Designing a nanobody against a ParB/Sulfiredoxin domain

The target is a ParB/Sulfiredoxin domain-containing protein from Actinomycetes, and its site mixes helices and loops bearing aromatic and charged side chains.

Target sequence: MLTVVQVLGMSSEDEMVSCFLSGELSSQRFGQNLRSHLAAAGQAEQLLTHPDLSDAGANFARRALLAATRGYGENRDLFENFPPEVTWTRALLSADEAASVRYLEYSYWVELSGGSRRPTDAAARIKAGLRAFDVSNEPFVDAAQALIRGERFPPLILVGEKQDNLVCLEGHLRLTAYAIVGFPTDIECLIGTAPTMGRWAQ

Starting nanobody: QVQLQESGGGLVQPGGSLRLSCAASGSTFGALDLGWYRQPPGKQREWVATINYRGNTKYADSVKGRFAISRDNAKNTVYLQMNDLKPEDTAVYYCNAKLMYSASWGQGTQVTVSS

Co-folded model of the target and the binder:
């Protein structure tokens, strides 16, 4: 019998898009590109830092921004083969549930985890000093230390055909940091389900 | 960030051959999962072939036996050898690379198969 995730409430695609972009705004890797797109569109950062999900115009602007930066709704980049109709739920994951989440099937995450795509295997390899493709583990270590200091992370964004066998859409760094620390708390997430999610979440 | 540039497209007669190249820069090439996609006129982009970082290949049914993907890690280049070309292979062909958090795409190269 599968452990049922703790459902906190219904969510939406607009909430997912907002959470995705908010997480990227704080990212060293993606934040500058996102700010450039905001400036080019004449949009303030409040679009992302203080989102009003009841504002249809703001929701459209956020969707357009994710389309431009990551290919959302355009069947390209991260969102290639992503289902058009997804049911979103806000949930809380236990340590065991979070440990069962898989990374997306990109070579870096496959290699980091030794083939399993599991965050616990990646954490063990990071602790052993192993570096996938000689890429620095410093971002994971830094995030793990922030978590130890009591910093709270945004929700993970996870997807699957059902609310099991989940694959990470957004939050790979945070998921890995949780695994390094040993999943010290239950983890907030948005879970997206669709019958055809297997085309993306293999 | 990975930057990709395709080349080798052109006009070719049915039954002919072309070899597409895609040069990659800005990241460790050996770590990339690489692929080719195409967008026929007026249609959605579709997958053609992939080659993972270990050299394992996969192909769409429509191109199996006619197309071959390969990679040269010393030259930071992925190739698509296209043989026995047909009019339905006419498309803009895009190179794709996947690493860590995202995929990157080239600008595309036009392949036109016409008599």
């Amino acid at each position: 019998m599968l452990t049922v995730v703790q459902v906190l409430g219904m969510s939406s695609e607009d909430e997912m898009v907002s959470c995705f972009l908010s997480g990227e705004l704080s990212s060293q890797r993606f934040g500058q590109n996102l700010r450039s797109h905001l400036a080019a569109a004449g949009q303030a950062e409040q679009l992302l830092t203080h989102p009003d999900l009841s504002d249809a115009g703001a929701n459209f602007a956020r969707r357009a921004l994710l389309a431009a930066t990551r290919g959302y709704g355009e069947n390209r980049d991260l969102f290639e083969n992503f289902p058009p109709e997804v049911t979103w739920t806000r949930a809380l994951l236990s340590a065991d549930e979070a440990a069962s989440v898989r990374y997306l099937e990109y070579s870096y995450w496959v290699e980091l985890s030794g083939g399993s795509r599991r965050p616990t295997d990646a954490a063990a390899r990071i602790k052993a000093g192993l570096r996938a493709f000689d890429v620095s583990n410093e971002p994971f270590v830094d995030a793990a230390q922030a978590l130890i200091r009591g910093e709270r992370f945004p929700p993970l964004i996870l997807v699957g055909e059902k609310q099991d066998n989940l694959v990470c859409l957004e939050g790979h760094l945070r998921l890995t940091a949780y695994a390094i620390v040993g999943f010290p708390t239950d983890i907030e997430c948005l879970i997206g389900t669709a019958p055809t999610m297997g085309r993306w979440a293999q | 960030q990975v930057q990709l540039q395709e080349s080798g497209g052109g006009l070719v007669q049915p039954g002919g051959s072309l070899r597409l190249s895609c040069a990659a820069s800005g990241s460790t090439f050996g770590a990339l999962d690489l692929g080719w996609y195409r967008q026929p006129p007026g249609k959605q982009r579709e997958w053609v072939a992939t080659i993972n970082y270990r050299g394992n290949t996969k192909y769409a049914d429509s191109v199996k036996g006619r197309f071959a993907i390969s990679r040269d890690n010393a030259k930071n280049t992925v190739y698509l050898q296209m043989n026995d070309l047909k009019p339905e292979d006419t498309a803009v062909y895009y190179c794709n690379a996947k690493l860590m958090y995202s995929a990157s795409w080239g600008q595309g190269t036009q392949v036109t198969v016409s008599s």

Numbering runs sequentially along each chain, with no antibody scheme. Each step mutates the template, meaning the best design so far. All structures and effects on binding come from computer prediction, not laboratory measurement.

1. Does Leu32Arg improve, impair or maintain binding? It likely impairs it severely. The binder's Leu32, in CDR1, only grazes the target's Ser107, yet the arginine variant cannot be placed reliably. Contacts don't explain this, though the leucine may support its own loop.

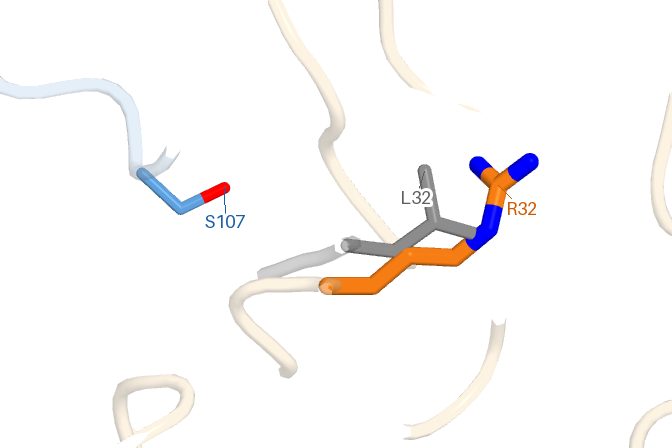
Leu32Arg near the target's Ser107, with the old side chain gray, the new one orange and target residues blue. Here and below, any dashes link polar atoms that lie close in one sampled model; a bond that most other predictions lack is treated as absent in the text.

2. What does Met100Glu mean for binding? Reduced binding is predicted. In CDR3, Met100 rests against the target's Tyr108, and its backbone hydrogen-bonds to Trp109. Glutamate leaves the pose uncertain, perhaps because a charge suits these aromatic neighbors less than a flexible, greasy chain does.

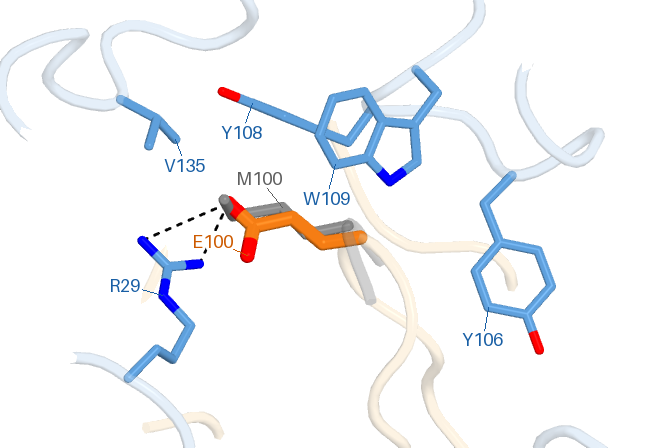
Met100Glu with the target's Arg29, Tyr106, Tyr108, Trp109 and Val135.

3. True or false: with Ala31Phe+Asp33Phe+Ala103Asn, the nanobody binds less well than the template? True, and by a wide predicted margin. In the template, Ala31 and Asp33 hydrogen-bond to the target's Ser107, Ala31 lies against Phe133, and CDR3's Ala103 meets Asp77. No dependable pose emerges. The new rings may crowd CDR1, but no single mutation can be blamed.

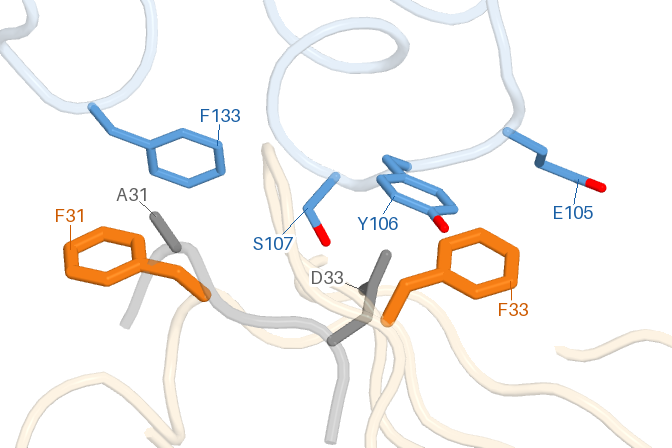
Ala31Phe and Asp33Phe with the target's Glu105, Tyr106, Ser107 and Phe133.

4. Does Asp33His cost us any binding? Yes, the predicted loss is large. Asp33 hydrogen-bonds to the backbone of the target's Ser107, and histidine yields no trustworthy pose. Its bulkier, mostly neutral ring probably cannot reproduce the carboxylate's geometry.

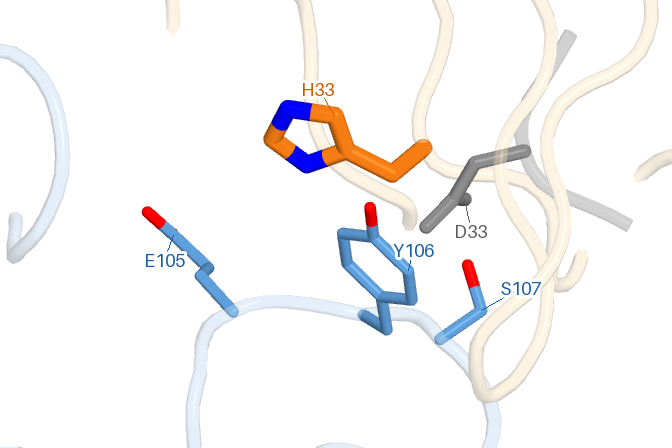
Asp33His beside the target's Glu105, Tyr106 and Ser107.

5. Does Lys98Arg leave binding intact? No, it is expected to impair it. CDR3's Lys98 forms a salt bridge with the target's Glu80 and leans on Tyr106. Arginine keeps the charge but leaves the placement unresolved, suggesting that shape matters too.

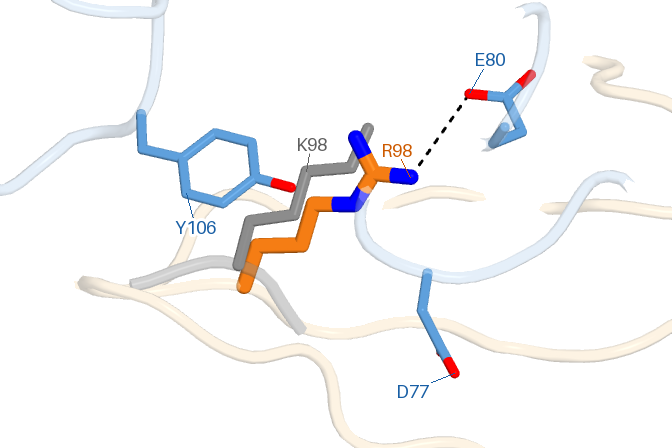
Lys98Arg with the target's Asp77, Glu80 and Tyr106.

6. Where does Ala31Leu land relative to the template? Far below it in predicted binding. Ala31 touches the target's Phe133 while its backbone bonds to Ser107. With leucine there is no convincing pose, so the spot may have little spare room.

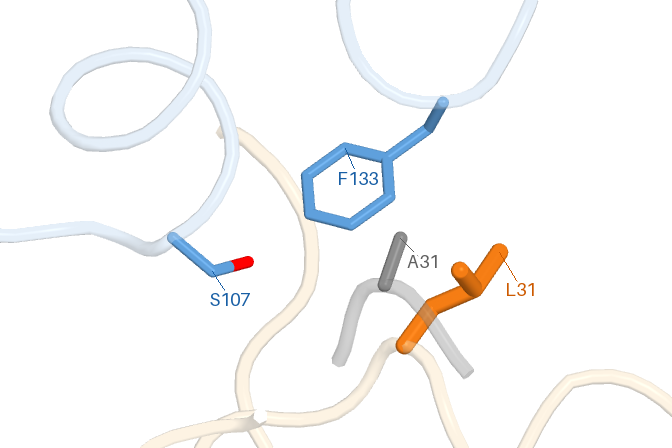
Ala31Leu near the target's Ser107 and Phe133.

7. Is Asp33Ser likely to improve, impair or maintain binding? It likely impairs it greatly. Serine is small and polar, yet the modelled complex becomes unreliable. Holding the target's Ser107 seems to take aspartate's reach or charge as well.

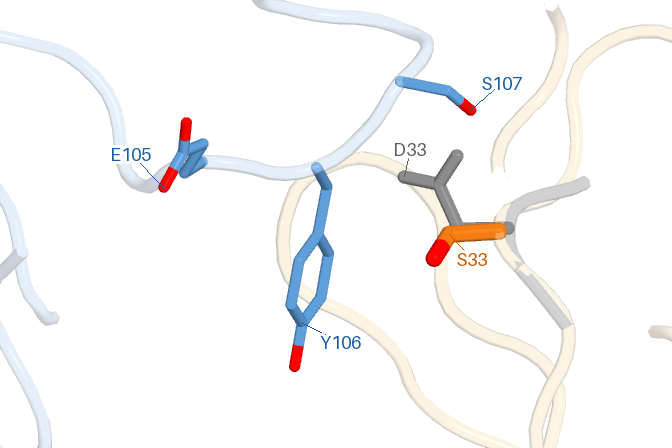
Asp33Ser laid onto the earlier design's pose, with the target's Glu105, Tyr106 and Ser107.

8. What is the consequence of Tyr101Phe? Predicted binding is reduced. This CDR3 ring still sits against the target's Phe30, Trp109 and His172, and the backbone bond to Arg70 survives, but contact with Arg29 disappears. The missing hydroxyl may have suited these partly polar surroundings.

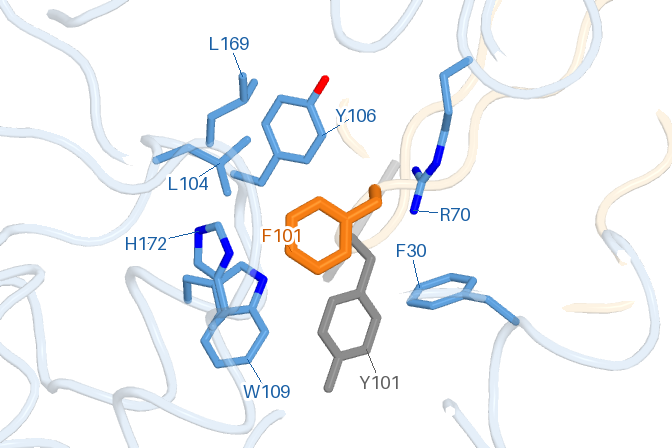
Tyr101Phe among the target's Phe30, Arg70, Leu104, Tyr106, Trp109, Leu169 and His172.

9. True or false: Leu99Tyr weakens binding relative to the template? False; predicted binding is much better, and this becomes the template. In CDR3, Leu99 brushes the target's Tyr106, Ser107 and Tyr108, while tyrosine only skims Tyr106 and Val135. Elsewhere, the binder's Asp33 gains packing against Tyr106 and its Arg54 loses a salt bridge to Glu111. These changes hardly explain so large a gain, although the ring might steady the binding loops.

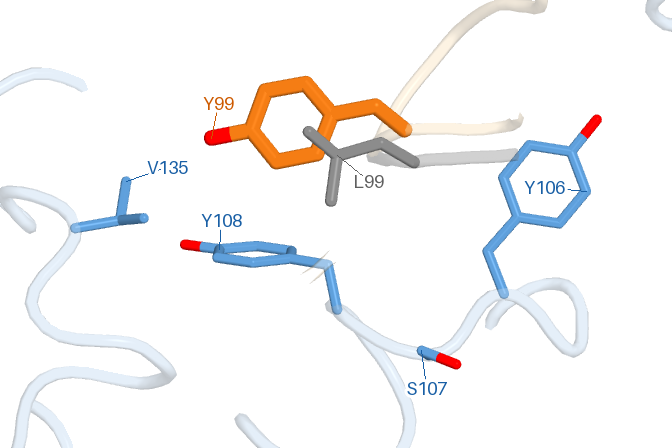
Leu99Tyr with the target's Tyr106, Ser107, Tyr108 and Val135.

10. Does Asp33Met cost anything in binding? Yes, a great deal, according to the prediction. Methionine gives up aspartate's packing on the target's Tyr106 and Ser107 and lies against Glu105, bonding to Ser107 through its own backbone. The pose shifts: the binder's Ala31 and Tyr99 gain backbone bonds to Ser107 and Lys58 pairs with Glu105, but framework Tyr37 loses its bond to Glu80. The new contacts apparently cannot replace aspartate's hold.

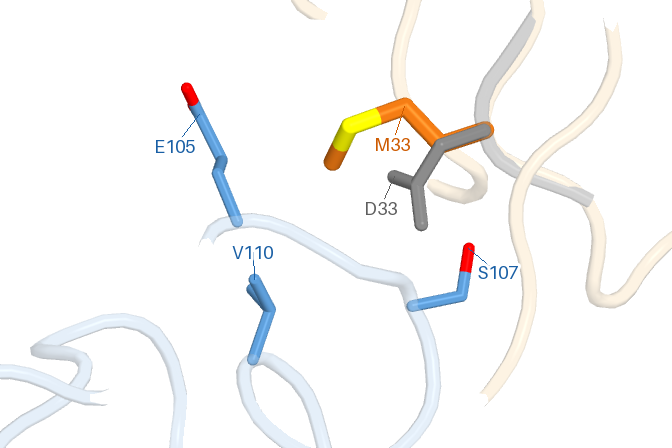
Asp33Met, with the old binder laid onto the new pose, near the target's Glu105, Ser107 and Val110.

11. Does binding survive Asp33Leu intact? No, it is predicted to suffer badly, and no firm pose is found. Leucine resembles aspartate in shape but its side chain cannot hydrogen-bond to the target's Ser107, which again points to the carboxylate.

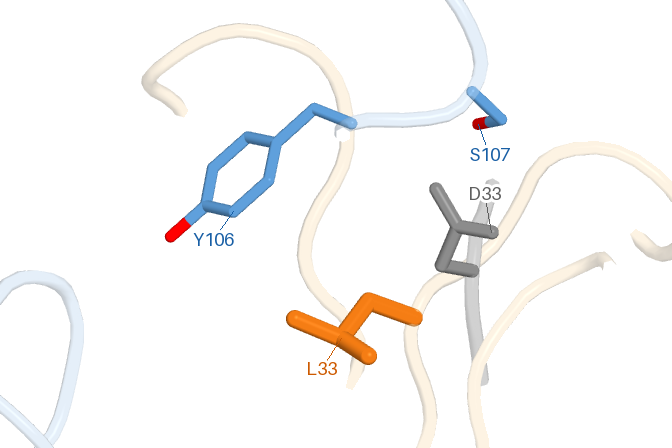
Asp33Leu beside the target's Tyr106 and Ser107.

12. Where does Ala31Pro stand against the template? Its predicted binding is far lower. Ala31 still rests on the target's Phe133, whereas the proline variant has no credible placement. Proline adds bulk and restricts the backbone, either of which could disturb CDR1.

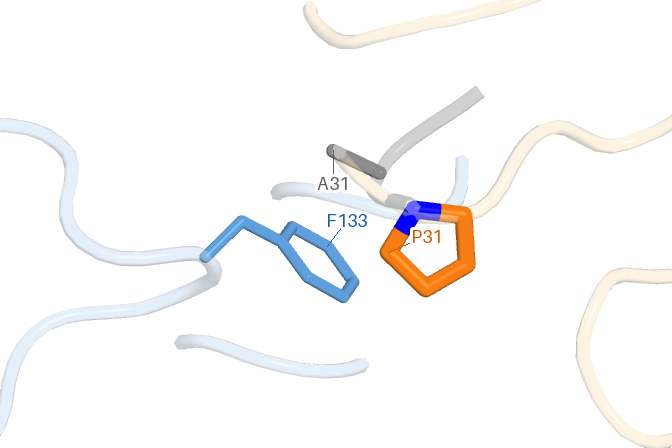
Ala31Pro next to the target's Phe133.

13. Will Lys98Asp improve, impair or maintain binding? It likely impairs it heavily, with no reliable pose. The mutation puts an acid where lysine pairs with the target's Glu80, so repulsion is plausible, and the shorter chain probably forfeits the packing on Tyr106.

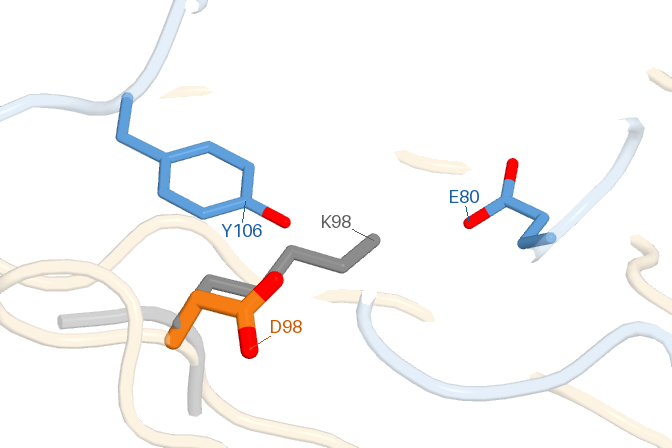
Lys98Asp with the target's Glu80 and Tyr106.

14. How does Ser102Pro affect binding? A steep reduction is predicted. CDR3's Ser102 has only glancing contact with the target's Phe30, Arg70 and Tyr106, yet proline leaves the pose in doubt. It may force an unsuitable bend in the loop.

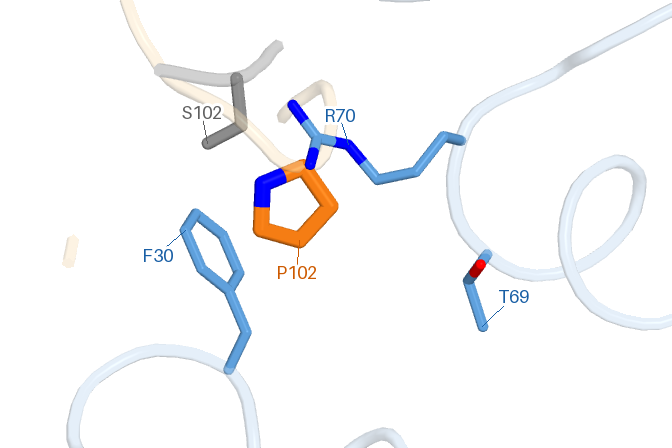
Ser102Pro laid onto the earlier design's pose, with the target's Phe30, Thr69 and Arg70.

15. True or false: with Gly30Arg, the nanobody binds less well than the template? False; it is predicted to bind better and becomes the template. CDR1's Gly30 scarcely reaches the target's Phe133, while arginine packs against it. The long side chain presumably covers aromatic surface that glycine leaves bare.

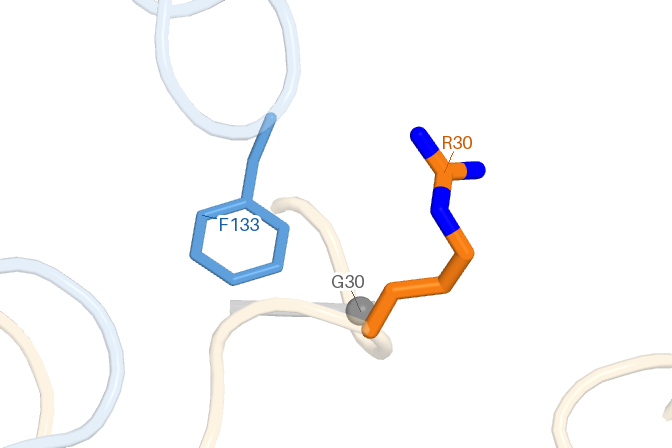
Gly30Arg next to the target's Phe133.

16. Does Tyr53Ser cost us binding? No, predicted binding rises, and the mutation is kept. In CDR2, Tyr53 lies across the target's Ser107, Val110, Glu111 and Phe133 and hydrogen-bonds to Glu111. Serine keeps the Phe133 contact and a backbone bond to Ser107, and adds a side-chain bond to Ser107. That short polar link may be worth more than the ring's broad coverage.

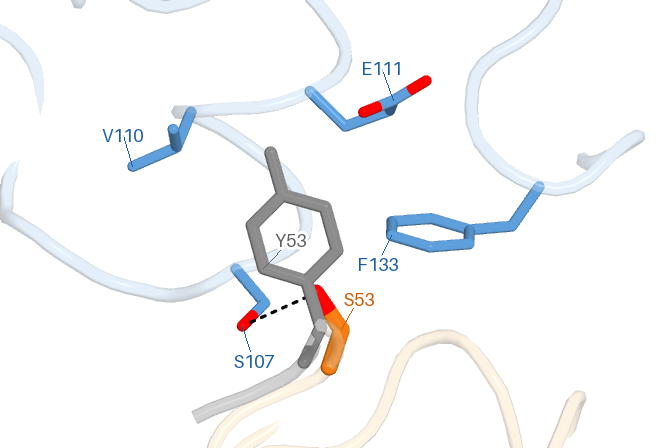
Tyr53Ser with the target's Ser107, Val110, Glu111 and Phe133.

17. Does Thr28Val+Tyr101Ser+Ser102Asp leave binding intact? Yes, and it is predicted to improve it, so all three are kept. CDR1's Val28 stays marginal, near the target's Val135. Ser101 gives up the ring's packing but adds a side-chain hydrogen bond to the target's Arg70. Asp102 now packs against Phe30, and the binder's Met100 against Trp109. Polar groups may suit this arginine-flanked patch, but the credit cannot be divided among the mutations.

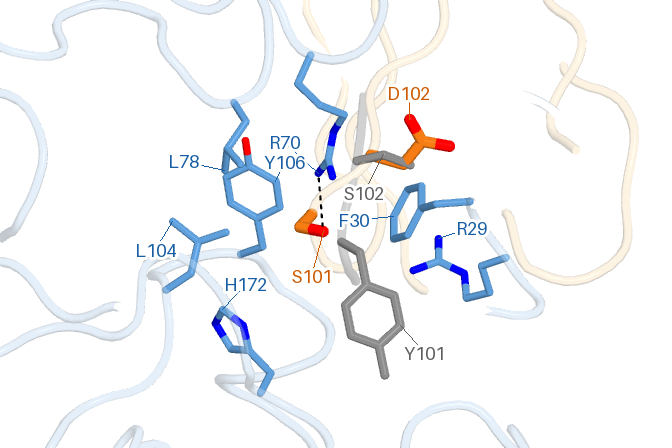
Tyr101Ser and Ser102Asp among the target's Arg29, Phe30, Arg70, Leu78, Leu104, Tyr106 and His172.

The best design overall is Thr28Val+Gly30Arg+Tyr53Ser+Leu99Tyr+Tyr101Ser+Ser102Asp, with a confidently modelled interface and far better predicted binding than the start. In it, the binder's Arg30 also forms a salt bridge with the target's Asp134, and Arg54 again pairs with Glu111.

Final nanobody: QVQLQESGGGLVQPGGSLRLSCAASGSVFRALDLGWYRQPPGKQREWVATINSRGNTKYADSVKGRFAISRDNAKNTVYLQMNDLKPEDTAVYYCNAKYMSDASWGQGTQVTVSS

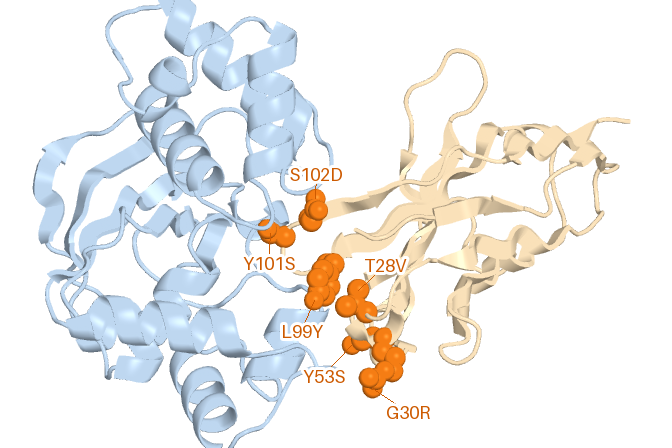
The final complex, with the target pale blue, the binder pale orange and side chains that differ from the start as orange spheres.

So what does this target want? The predictions favor compact hydrogen-bonding residues around its Ser107, namely the binder's Asp33 and Ser53. Its Phe133 takes a small Ala31 alongside a long Arg30. Its acidic Glu80 and Asp77 are met by Lys98 and by framework Tyr37 and Trp105, the latter two never varied. In CDR3, the predictions favor tyrosine at 99 and a flexible, nonpolar methionine at 100, against the target's Tyr108 and Trp109. Ser101 and Asp102 suit its Arg70 and Phe30, though they are supported only together with Val28.

The predictions argue against replacing the binder's Asp33 or Lys98, even with a lookalike. They also disfavor leucine or proline at 31, arginine at 32, glutamate at 100, phenylalanine at 101 and proline at 102.